An arginine on a helix of lysozyme, with another on a neighbouring loop, gives this site a distinctive patch of positive charge. Lysozyme is our target, and the binder is a nanobody of 112 residues. However plausible they look, all the structures and binding effects here are computed, not measured.

Target sequence: MGQIATPEKVAQWFVEDVHEAEQCVIRYFNGSEMPQPVFDSTVSLVFNVGCYGTRWNAKANRPTAIARYSQAGDWLGTCEHIADFRMAGGKVSKGLENRRKKEQTWCLTYRQ

Starting nanobody: EVQLVESGGGLVQAGGSLRLSCVASGIIISDYTMAWYRQPPGNERDWVATIRGDKTNYADSVKGRFTVSRDNAKNTLYLQMNSLEPEDTATYYCWDLKNEIWGQGTLVTVSS

Here is the predicted structure of the unmutated complex.
């Protein structure tokens, strides 16, 4: 019988995944220096995309733009490059694009 | 052609210090965001420090021990590494954000 996870187990997995995303942002994205909206938005992005894929472009063997801008303390550039992560299966995904737009909008509130 | 050449690596005992140099040609480093990355043996490249104008940012693991700086007259980026620990053992790479190029790296080995 396929086991469906209990509500408590699903909640536990979610908390662990958020914690991992937070540690990724702290370690690789200058997260300790981030304004709260930038931190929260970047954590959301990492949670959705994954730590390695958000920080590194393996094909090009270089850091992603969002990693580079965050490491420079350039929060405007950081927020703008959230939009880079809108592809699924080689095509622009409307769902990802909408999610990135919401994340970017929240990110940019650091200026307020 | 843009080139970045790292030097200054070597073997040092824990608690010791080293200064790494990255000499640039084909670009004027004062106009660019420059960074140090490192790759521990058998591991992925990791961000160390970034300098943008007069603003510097550091990975949490090196804050207070490492200092990034540049000498515009020599077109050279520096990484001063103090209180070295065995975990700092890595090949250190200079990185130019805009041109997206890597140097060849310089090996730092920290013995206990």
């Amino acid at each position: 019988m396929g086991q469906i996870a209990t509500p408590e187990k699903v909640a536990q997995w979610f908390v662990e995944d958020v914690h991992e995303a937070e540690q990724c942002v702290i370690r690789y994205f200058n997260g300790s220096e981030m304004p709260q909206p930038v931190f929260d938005s970047t954590v959301s992005l990492v949670f959705n995309v994954g730590c390695y894929g958000t920080r590194w472009n393996a094909k090009a063997n270089r850091p992603t733009a969002i990693a580079r801008y965050s490491q420079a303390g350039d929060w405007l550039g950081t927020c703008e490059h959230i939009a880079d992560f809108r592809m699924a299966g080689g095509k622009v995904s409307k769902g990802l694009e909408n999610r990135r737009k919401k994340e970017q909008t929240w990110c940019l509130t650091y200026r307020q | 052609e843009v080139q970045l050449v790292e030097s200054g690596g070597g073997l040092v005992q824990a608690g010791g210090s080293l200064r790494l140099s990255c000499v640039a040609s084909g670009i004027i480093i004062s106009d660019y965001t420059m960074a140090w990355y490192r790759q521990p043996p058998g591991n992925e490249r990791d961000w160390v420090a970034t300098i943008r104008g007069d603003k510097t940012n550091y990975a949490d693991s090196v804050k207070g021990r490492f200092t990034v700086s540049r000498d515009n007259a020599k077109n050279t980026l520096y990484l001063q590494m103090n209180s070295l620990e065995p975990e700092d053992t890595a090949t250190y790479y200079c990185w130019d954000l805009k041109n997206e190029i890597w140097g060849q790296g310089t090996l730092v080995t920290v013995s206990s």

Residues are numbered sequentially along each chain, not by an antibody scheme. The helix arginine is the target's R68, and its loop neighbour is R62. Every edit is made in the nanobody, and each mutant is compared with the parent sequence, meaning the best design up to that point.

## Mutant 1: R52->K and N57->R

Q: True or false: R52->K with N57->R changes predicted binding very little.

A: False; predicted binding deteriorates sharply. In the parent's CDR2, R52 forms a salt bridge with the target's D74, while N57 hydrogen-bonds to the target's N30 and A72 backbone. The mutant has no reliable modelled position on the target. Lysine keeps the charge at 52, whereas arginine adds both length and charge at 57, but their effects cannot be separated here.

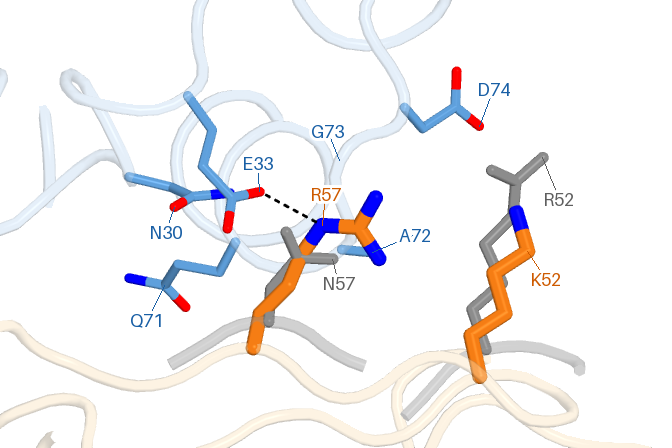
N57->R and R52->K with the target's N30, E33, A72 and D74, showing old side chains in gray, new ones in orange and target residues in blue. The close-ups each come from a single predicted structure, whose polar contacts are dashed; a bond that most other predictions lack is treated as absent in the text.

## Mutant 2: T50->Q

Q: Where does T50->Q stand relative to the parent sequence?

A: Far behind it in predicted binding. T50, in CDR2, rests against the target's Q71 and A72, and with glutamine no convincing complex emerges. The longer side chain may not fit so close to the helix.

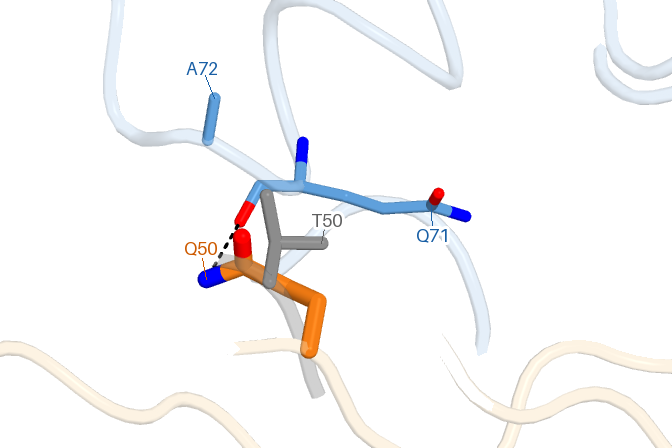
T50->Q beside the target's Q71 and A72.

## Mutant 3: N57->S

Q: Is N57->S expected to bind worse?

A: No, about equally. Serine gives up the asparagine's hydrogen bonds and only brushes the target's N30, E33 and Q71 to G73. Those bonds therefore seem dispensable, at least when the replacement is small and neutral. The parent keeps N57.

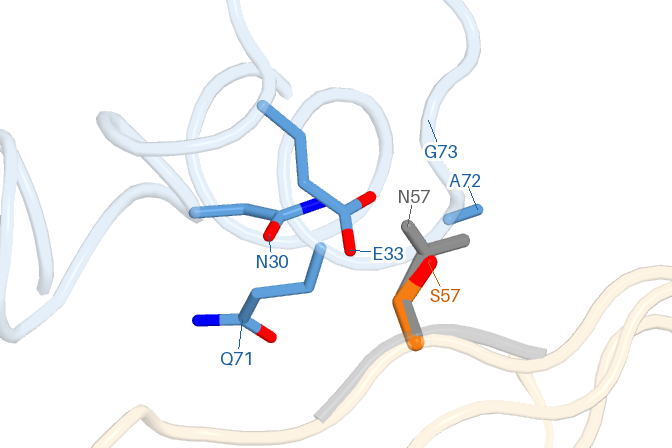
N57->S with the target's N30, E33, Q71, A72 and G73.

## Mutant 4: T50->I

Q: Could T50->I boost predicted binding?

A: No, it is predicted to reduce binding greatly. Isoleucine is branched like threonine, but is larger and lacks the hydroxyl. The fit against the target's Q71 and A72 gives way to an uncertain pose. As with glutamine, a shortage of room is a reasonable explanation.

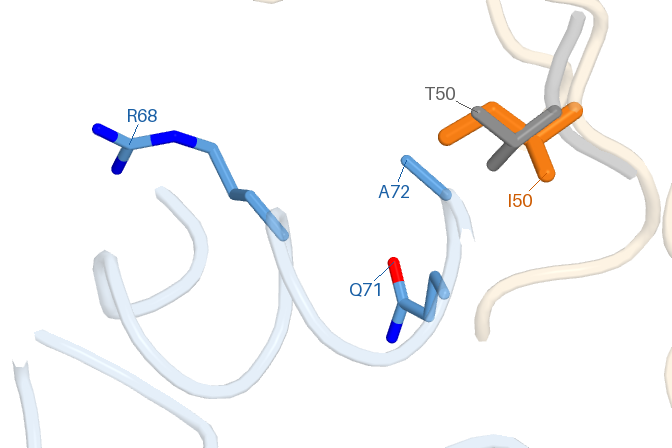
T50->I near the target's R68, Q71 and A72.

## Mutant 5: T33->N and Y58->V

Q: Judge T33->N with Y58->V: does predicted binding drop?

A: Yes, it drops. Position 33, in CDR1, grazes the target's A72 as either threonine or asparagine. Y58, in CDR2, lightly touches the target's N30, and valine loses that touch. Such faint contacts do little to explain the result or single out either edit.

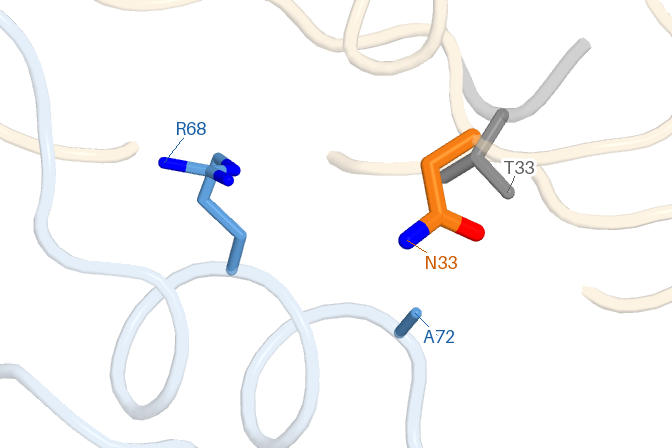
T33->N near the target's R68 and A72.

## Mutant 6: T33->V

Q: True or false: T33->V alone changes predicted binding very little.

A: False; predicted binding improves, and V33 joins the parent sequence. Valine has threonine's shape, with a methyl in place of the hydroxyl. It still only grazes the target's A72, so no new contact at this position explains the gain. A nonpolar group may simply suit the space beside alanine.

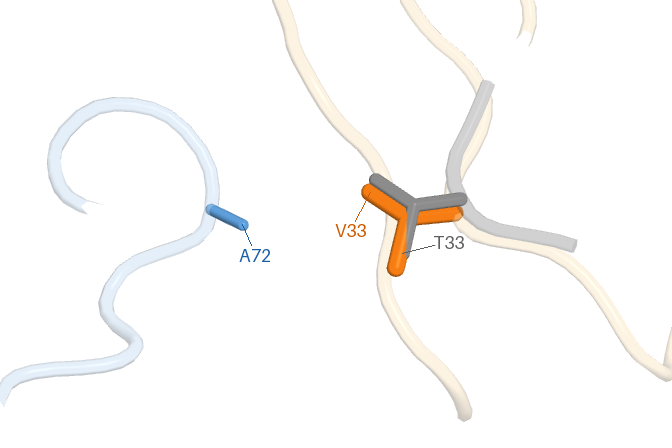
T33->V beside the target's A72.

## Mutant 7: Y32->N

Q: Where does Y32->N stand against the parent sequence, which now carries V33?

A: Level with it in predicted binding. Neither side chain at this CDR1 position makes lasting contact with the target. The nanobody's E100 gains packing against the target's R68, without evident benefit, and the parent keeps Y32.

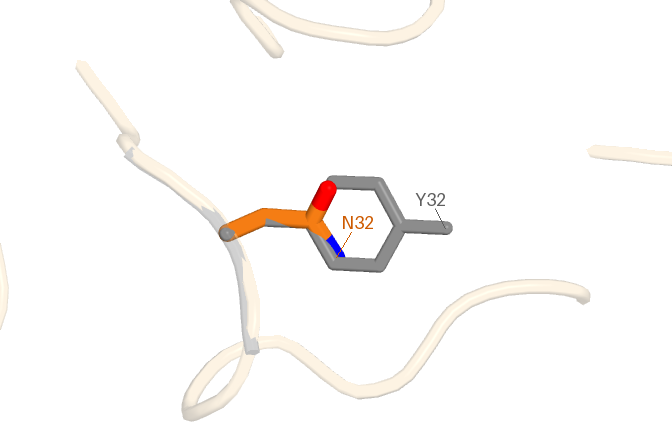
Y32->N, with no target residue close enough to be drawn.

## Mutant 8: V33->M and N57->R

Q: Is V33->M with N57->R predicted to bind worse?

A: Yes, much worse. Longer side chains replace both the valine near the target's A72 and the asparagine bonded to its N30, and no trustworthy pose results. N57->R also appears in mutant 1, which makes it a suspect, though it is not tested alone.

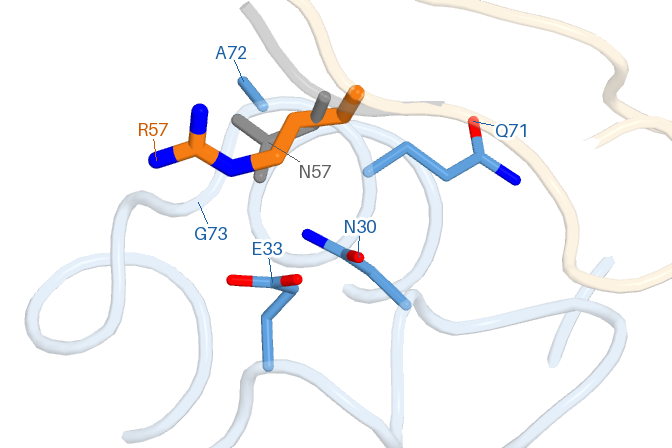
N57->R with the target's N30, E33, Q71, A72 and G73.

## Mutant 9: K55->P and E100->K

Q: Could K55->P with E100->K strengthen predicted binding?

A: No, the pair is expected to weaken binding a great deal. E100, in CDR3, forms salt bridges with the target's R62 and R68. Lysine still lies against R62, but now puts positive charge beside positive charge, so repulsion is a plausible cause. Position 55 stays clear of the target, yet proline could distort CDR2, where R52 loses its packing on the target's A72.

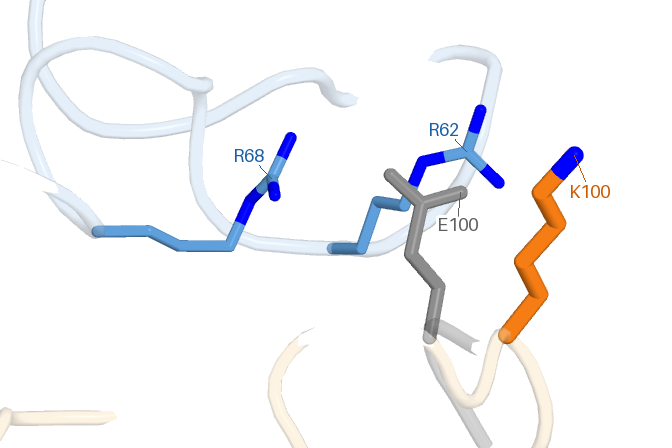
E100->K beside the target's R62 and R68.

## Mutant 10: R52->F and Y58->I

Q: Judge R52->F with Y58->I: is binding expected to fall?

A: Yes, it falls. In the current parent, R52 lies against the target's A72 and D74 and hydrogen-bonds to its G73 backbone. Phenylalanine cannot make that bond and keeps no stable contact, while isoleucine loses the light touch of Y58 on the target's N30. The salt bridge from framework E44 to the target's R55 also disappears. Either edit could contribute.

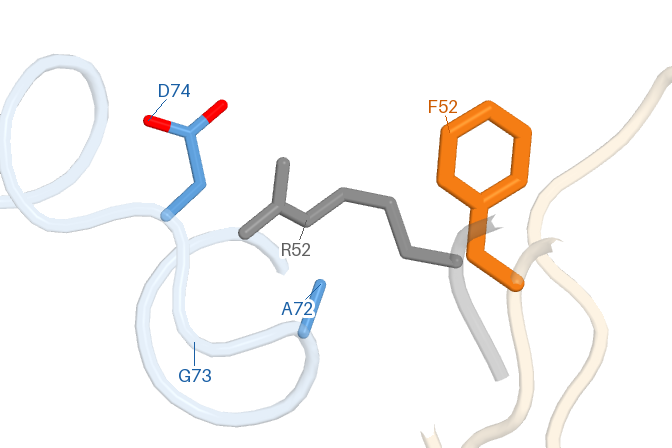
R52->F with the target's A72, G73 and D74.

## Mutant 11: K55->Y and E100->Q

Q: True or false: K55->Y with E100->Q leaves predicted binding much as it is.

A: False; predicted binding deteriorates greatly, and the nanobody cannot be placed with confidence. Glutamine removes the charge that pairs with the target's R62 and R68. However, tyrosine brings a bulky ring into CDR2, where K55 has no regular target contact, so we cannot conclude that position 100 needs an acid.

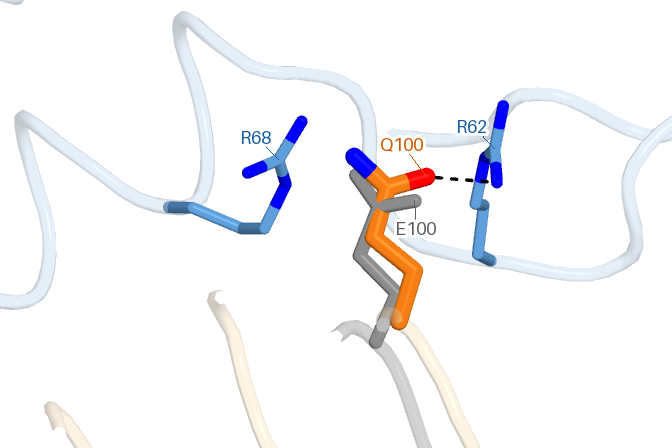
E100->Q beside the target's R62 and R68.

## Mutant 12: W95->E

Q: How does W95->E compare with the parent sequence?

A: It falls behind in predicted binding. W95, in CDR3, spreads its rings against the target's R62, P63 and R68. Glutamate trades that packing for a salt bridge to R68. In the framework, W102 also loses its hold on the target's W56 and N61 backbone, and D46 slips off the target's Y28. A charge pair apparently cannot replace the broad aromatic surface.

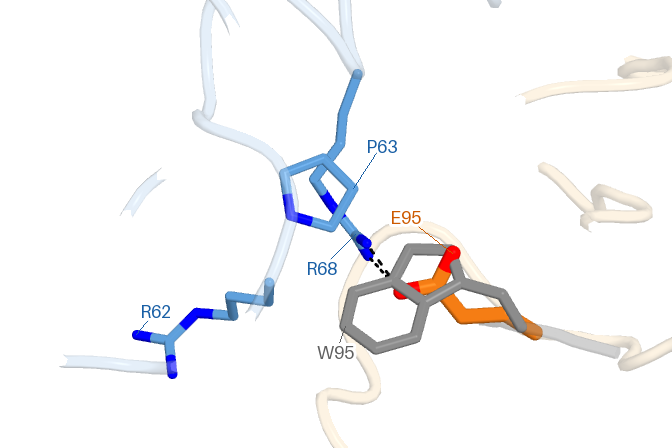
W95->E with the target's R62, P63 and R68.

## Mutant 13: R52->G and W95->E

Q: Is R52->G with W95->E expected to bind worse?

A: Yes, far worse. E95 again pairs with the target's R68, and D46 again leaves the target's Y28, although W102 gains contact with the target's R62. Glycine gives up the hold of R52 on the target's A72, G73 and D74. The decline exceeds that of W95->E alone, suggesting that R52 makes its own contribution.

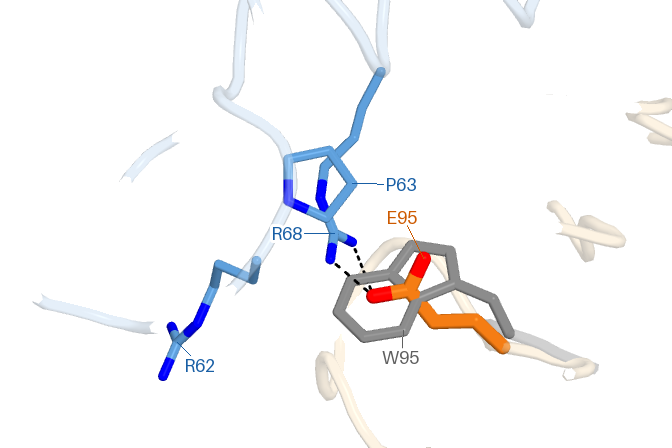
W95->E shown with the target's R62, P63 and R68.

## Mutant 14: T50->S and N57->H

Q: Could T50->S with N57->H boost predicted binding?

A: No, predicted binding falls substantially. Serine exchanges threonine's packing for a hydrogen bond to the target's Q71 backbone. Histidine keeps the bond to the target's A72 backbone and packs against A72 and G73, but swaps the target's N30 for E33 as a partner. The nanobody's R52 loses its packing on A72. The new bonds may not compensate for a disturbed fit, and either edit could be responsible.

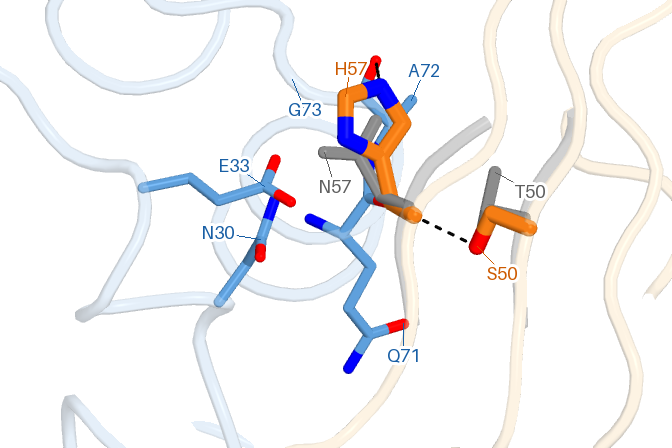
N57->H and T50->S with the target's N30, E33, Q71, A72 and G73.

## Mutant 15: Y32->N and L97->M

Q: Judge Y32->N with L97->M: does predicted binding drop?

A: No, it climbs, and both edits enter the parent sequence. N32 remains out of contact. In CDR3, M97 rests against the target's R68 and Y69, just as leucine does. Since Y32->N alone is neutral, methionine probably supplies the gain, perhaps by flexing to fit the same neighbours more closely.

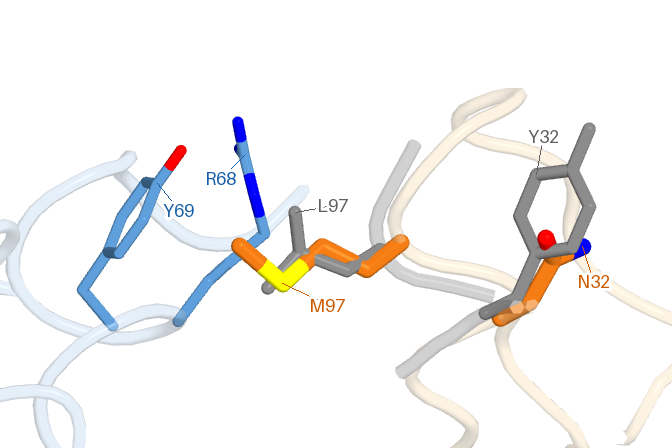
L97->M and Y32->N, with the target's R68 and Y69.

## Mutant 16: M97->E and E100->L

Q: True or false: M97->E with E100->L makes little difference to predicted binding.

A: False; predicted binding improves, and both edits are carried forward. E97 leaves the target's Y69 but packs against R68 and forms a salt bridge with it. L100 gives up glutamate's salt bridges while still lying against the target's R62. In effect, the acid moves along CDR3, and leucine may suit the hydrocarbon stem of R62.

Elsewhere, R52 regains its salt bridge to the target's D74, and N57 its bond to the target's A72 backbone. W102 gains the target's R62, while W95 loses the target's P63. The credit belongs to the pair of edits.

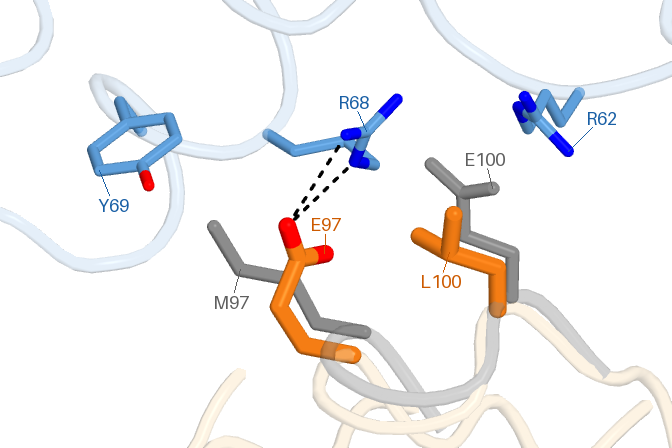
M97->E and E100->L with the target's R62, R68 and Y69.

## Mutant 17: N57->H and W95->Y

Q: Where does N57->H with W95->Y stand against the updated parent sequence?

A: Far behind it in predicted binding, with no dependable pose. The parent's N57 bonds to the target's N30 and the backbone of Q71 and A72, while W95 covers the target's R62 and R68. Histidine may crowd the first spot, and tyrosine's smaller ring may underfill the second.

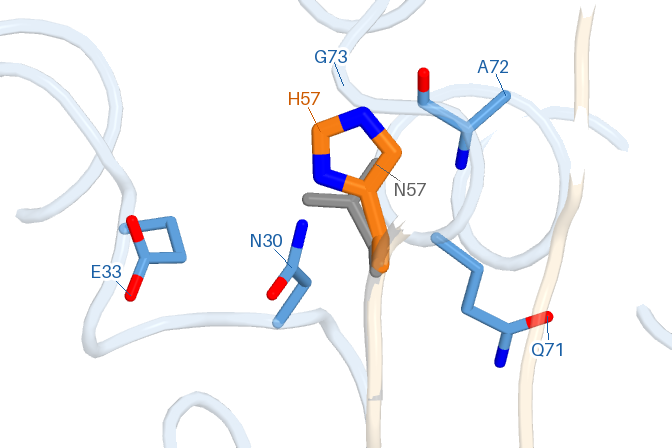
N57->H, laid onto the earlier design's pose, with the target's N30, E33, Q71, A72 and G73.

## Mutant 18: N57->D and W95->F

Q: Is N57->D with W95->F predicted to bind worse?

A: Yes, much worse, and the pose is again uncertain. Aspartate matches asparagine in size but cannot donate hydrogen bonds to the target's backbone, and it brings negative charge near the target's E33. Phenylalanine offers the target's R62 and R68 less surface than tryptophan. Either change could explain the loss.

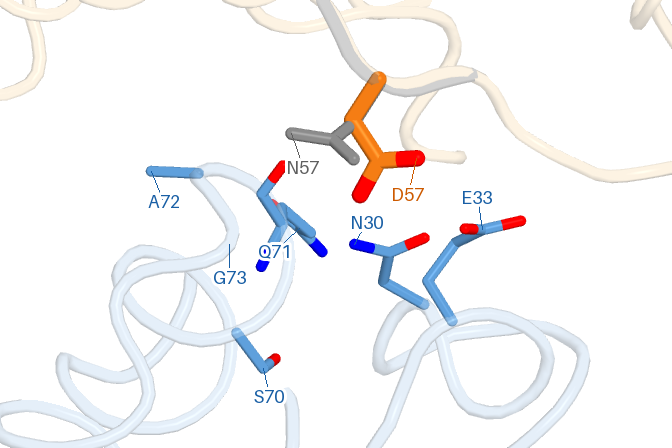
N57->D, laid onto the earlier design's pose, with the target's N30, E33 and S70 to G73.

## What this target wants

The best design overall is mutant 16, which differs from the start by Y32->N, T33->V, L97->E and E100->L. It is predicted to bind far better than the start, with a confidently modelled interface.

Final nanobody: EVQLVESGGGLVQAGGSLRLSCVASGIIISDNVMAWYRQPPGNERDWVATIRGDKTNYADSVKGRFTVSRDNAKNTLYLQMNSLEPEDTATYYCWDEKNLIWGQGTLVTVSS

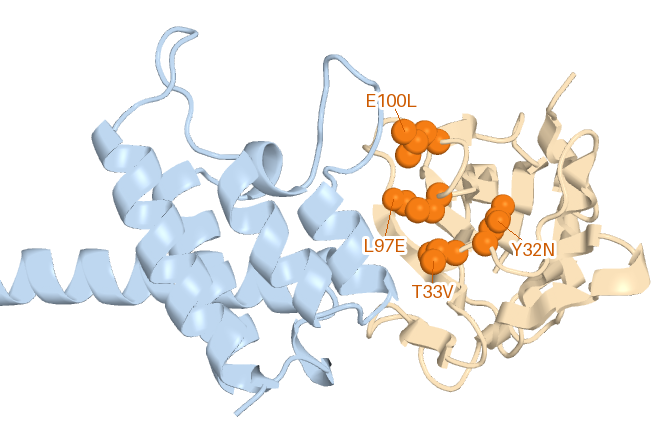
The whole final complex, with the target in pale blue, the binder in pale orange and the side chains that differ from the start as orange spheres.

Against the target's R62 and R68, the predictions favor tryptophan at nanobody position 95, with glutamate at 97 and leucine at 100 as a pair. Every mutant lacking W95 fares worse, and a positive charge at 100 looks best avoided.

Along the target's Q71 to D74, they favor threonine at 50, arginine at 52 and a small neutral residue, asparagine or serine, at 57. Larger side chains at 50 do poorly, as do all the combinations that put bulk or charge at 57. Valine is favored at 33, while 32 accepts tyrosine or asparagine.

The framework supplies the rest of the modelled interface. Its Y37, R45, W47 and W102 pack against the target, and D60 hydrogen-bonds to the target's S32. Its E44, D46 and K63 pair with the target's R55, R27 and E33, respectively. These positions go untested, but all the designs the predictions favor retain them.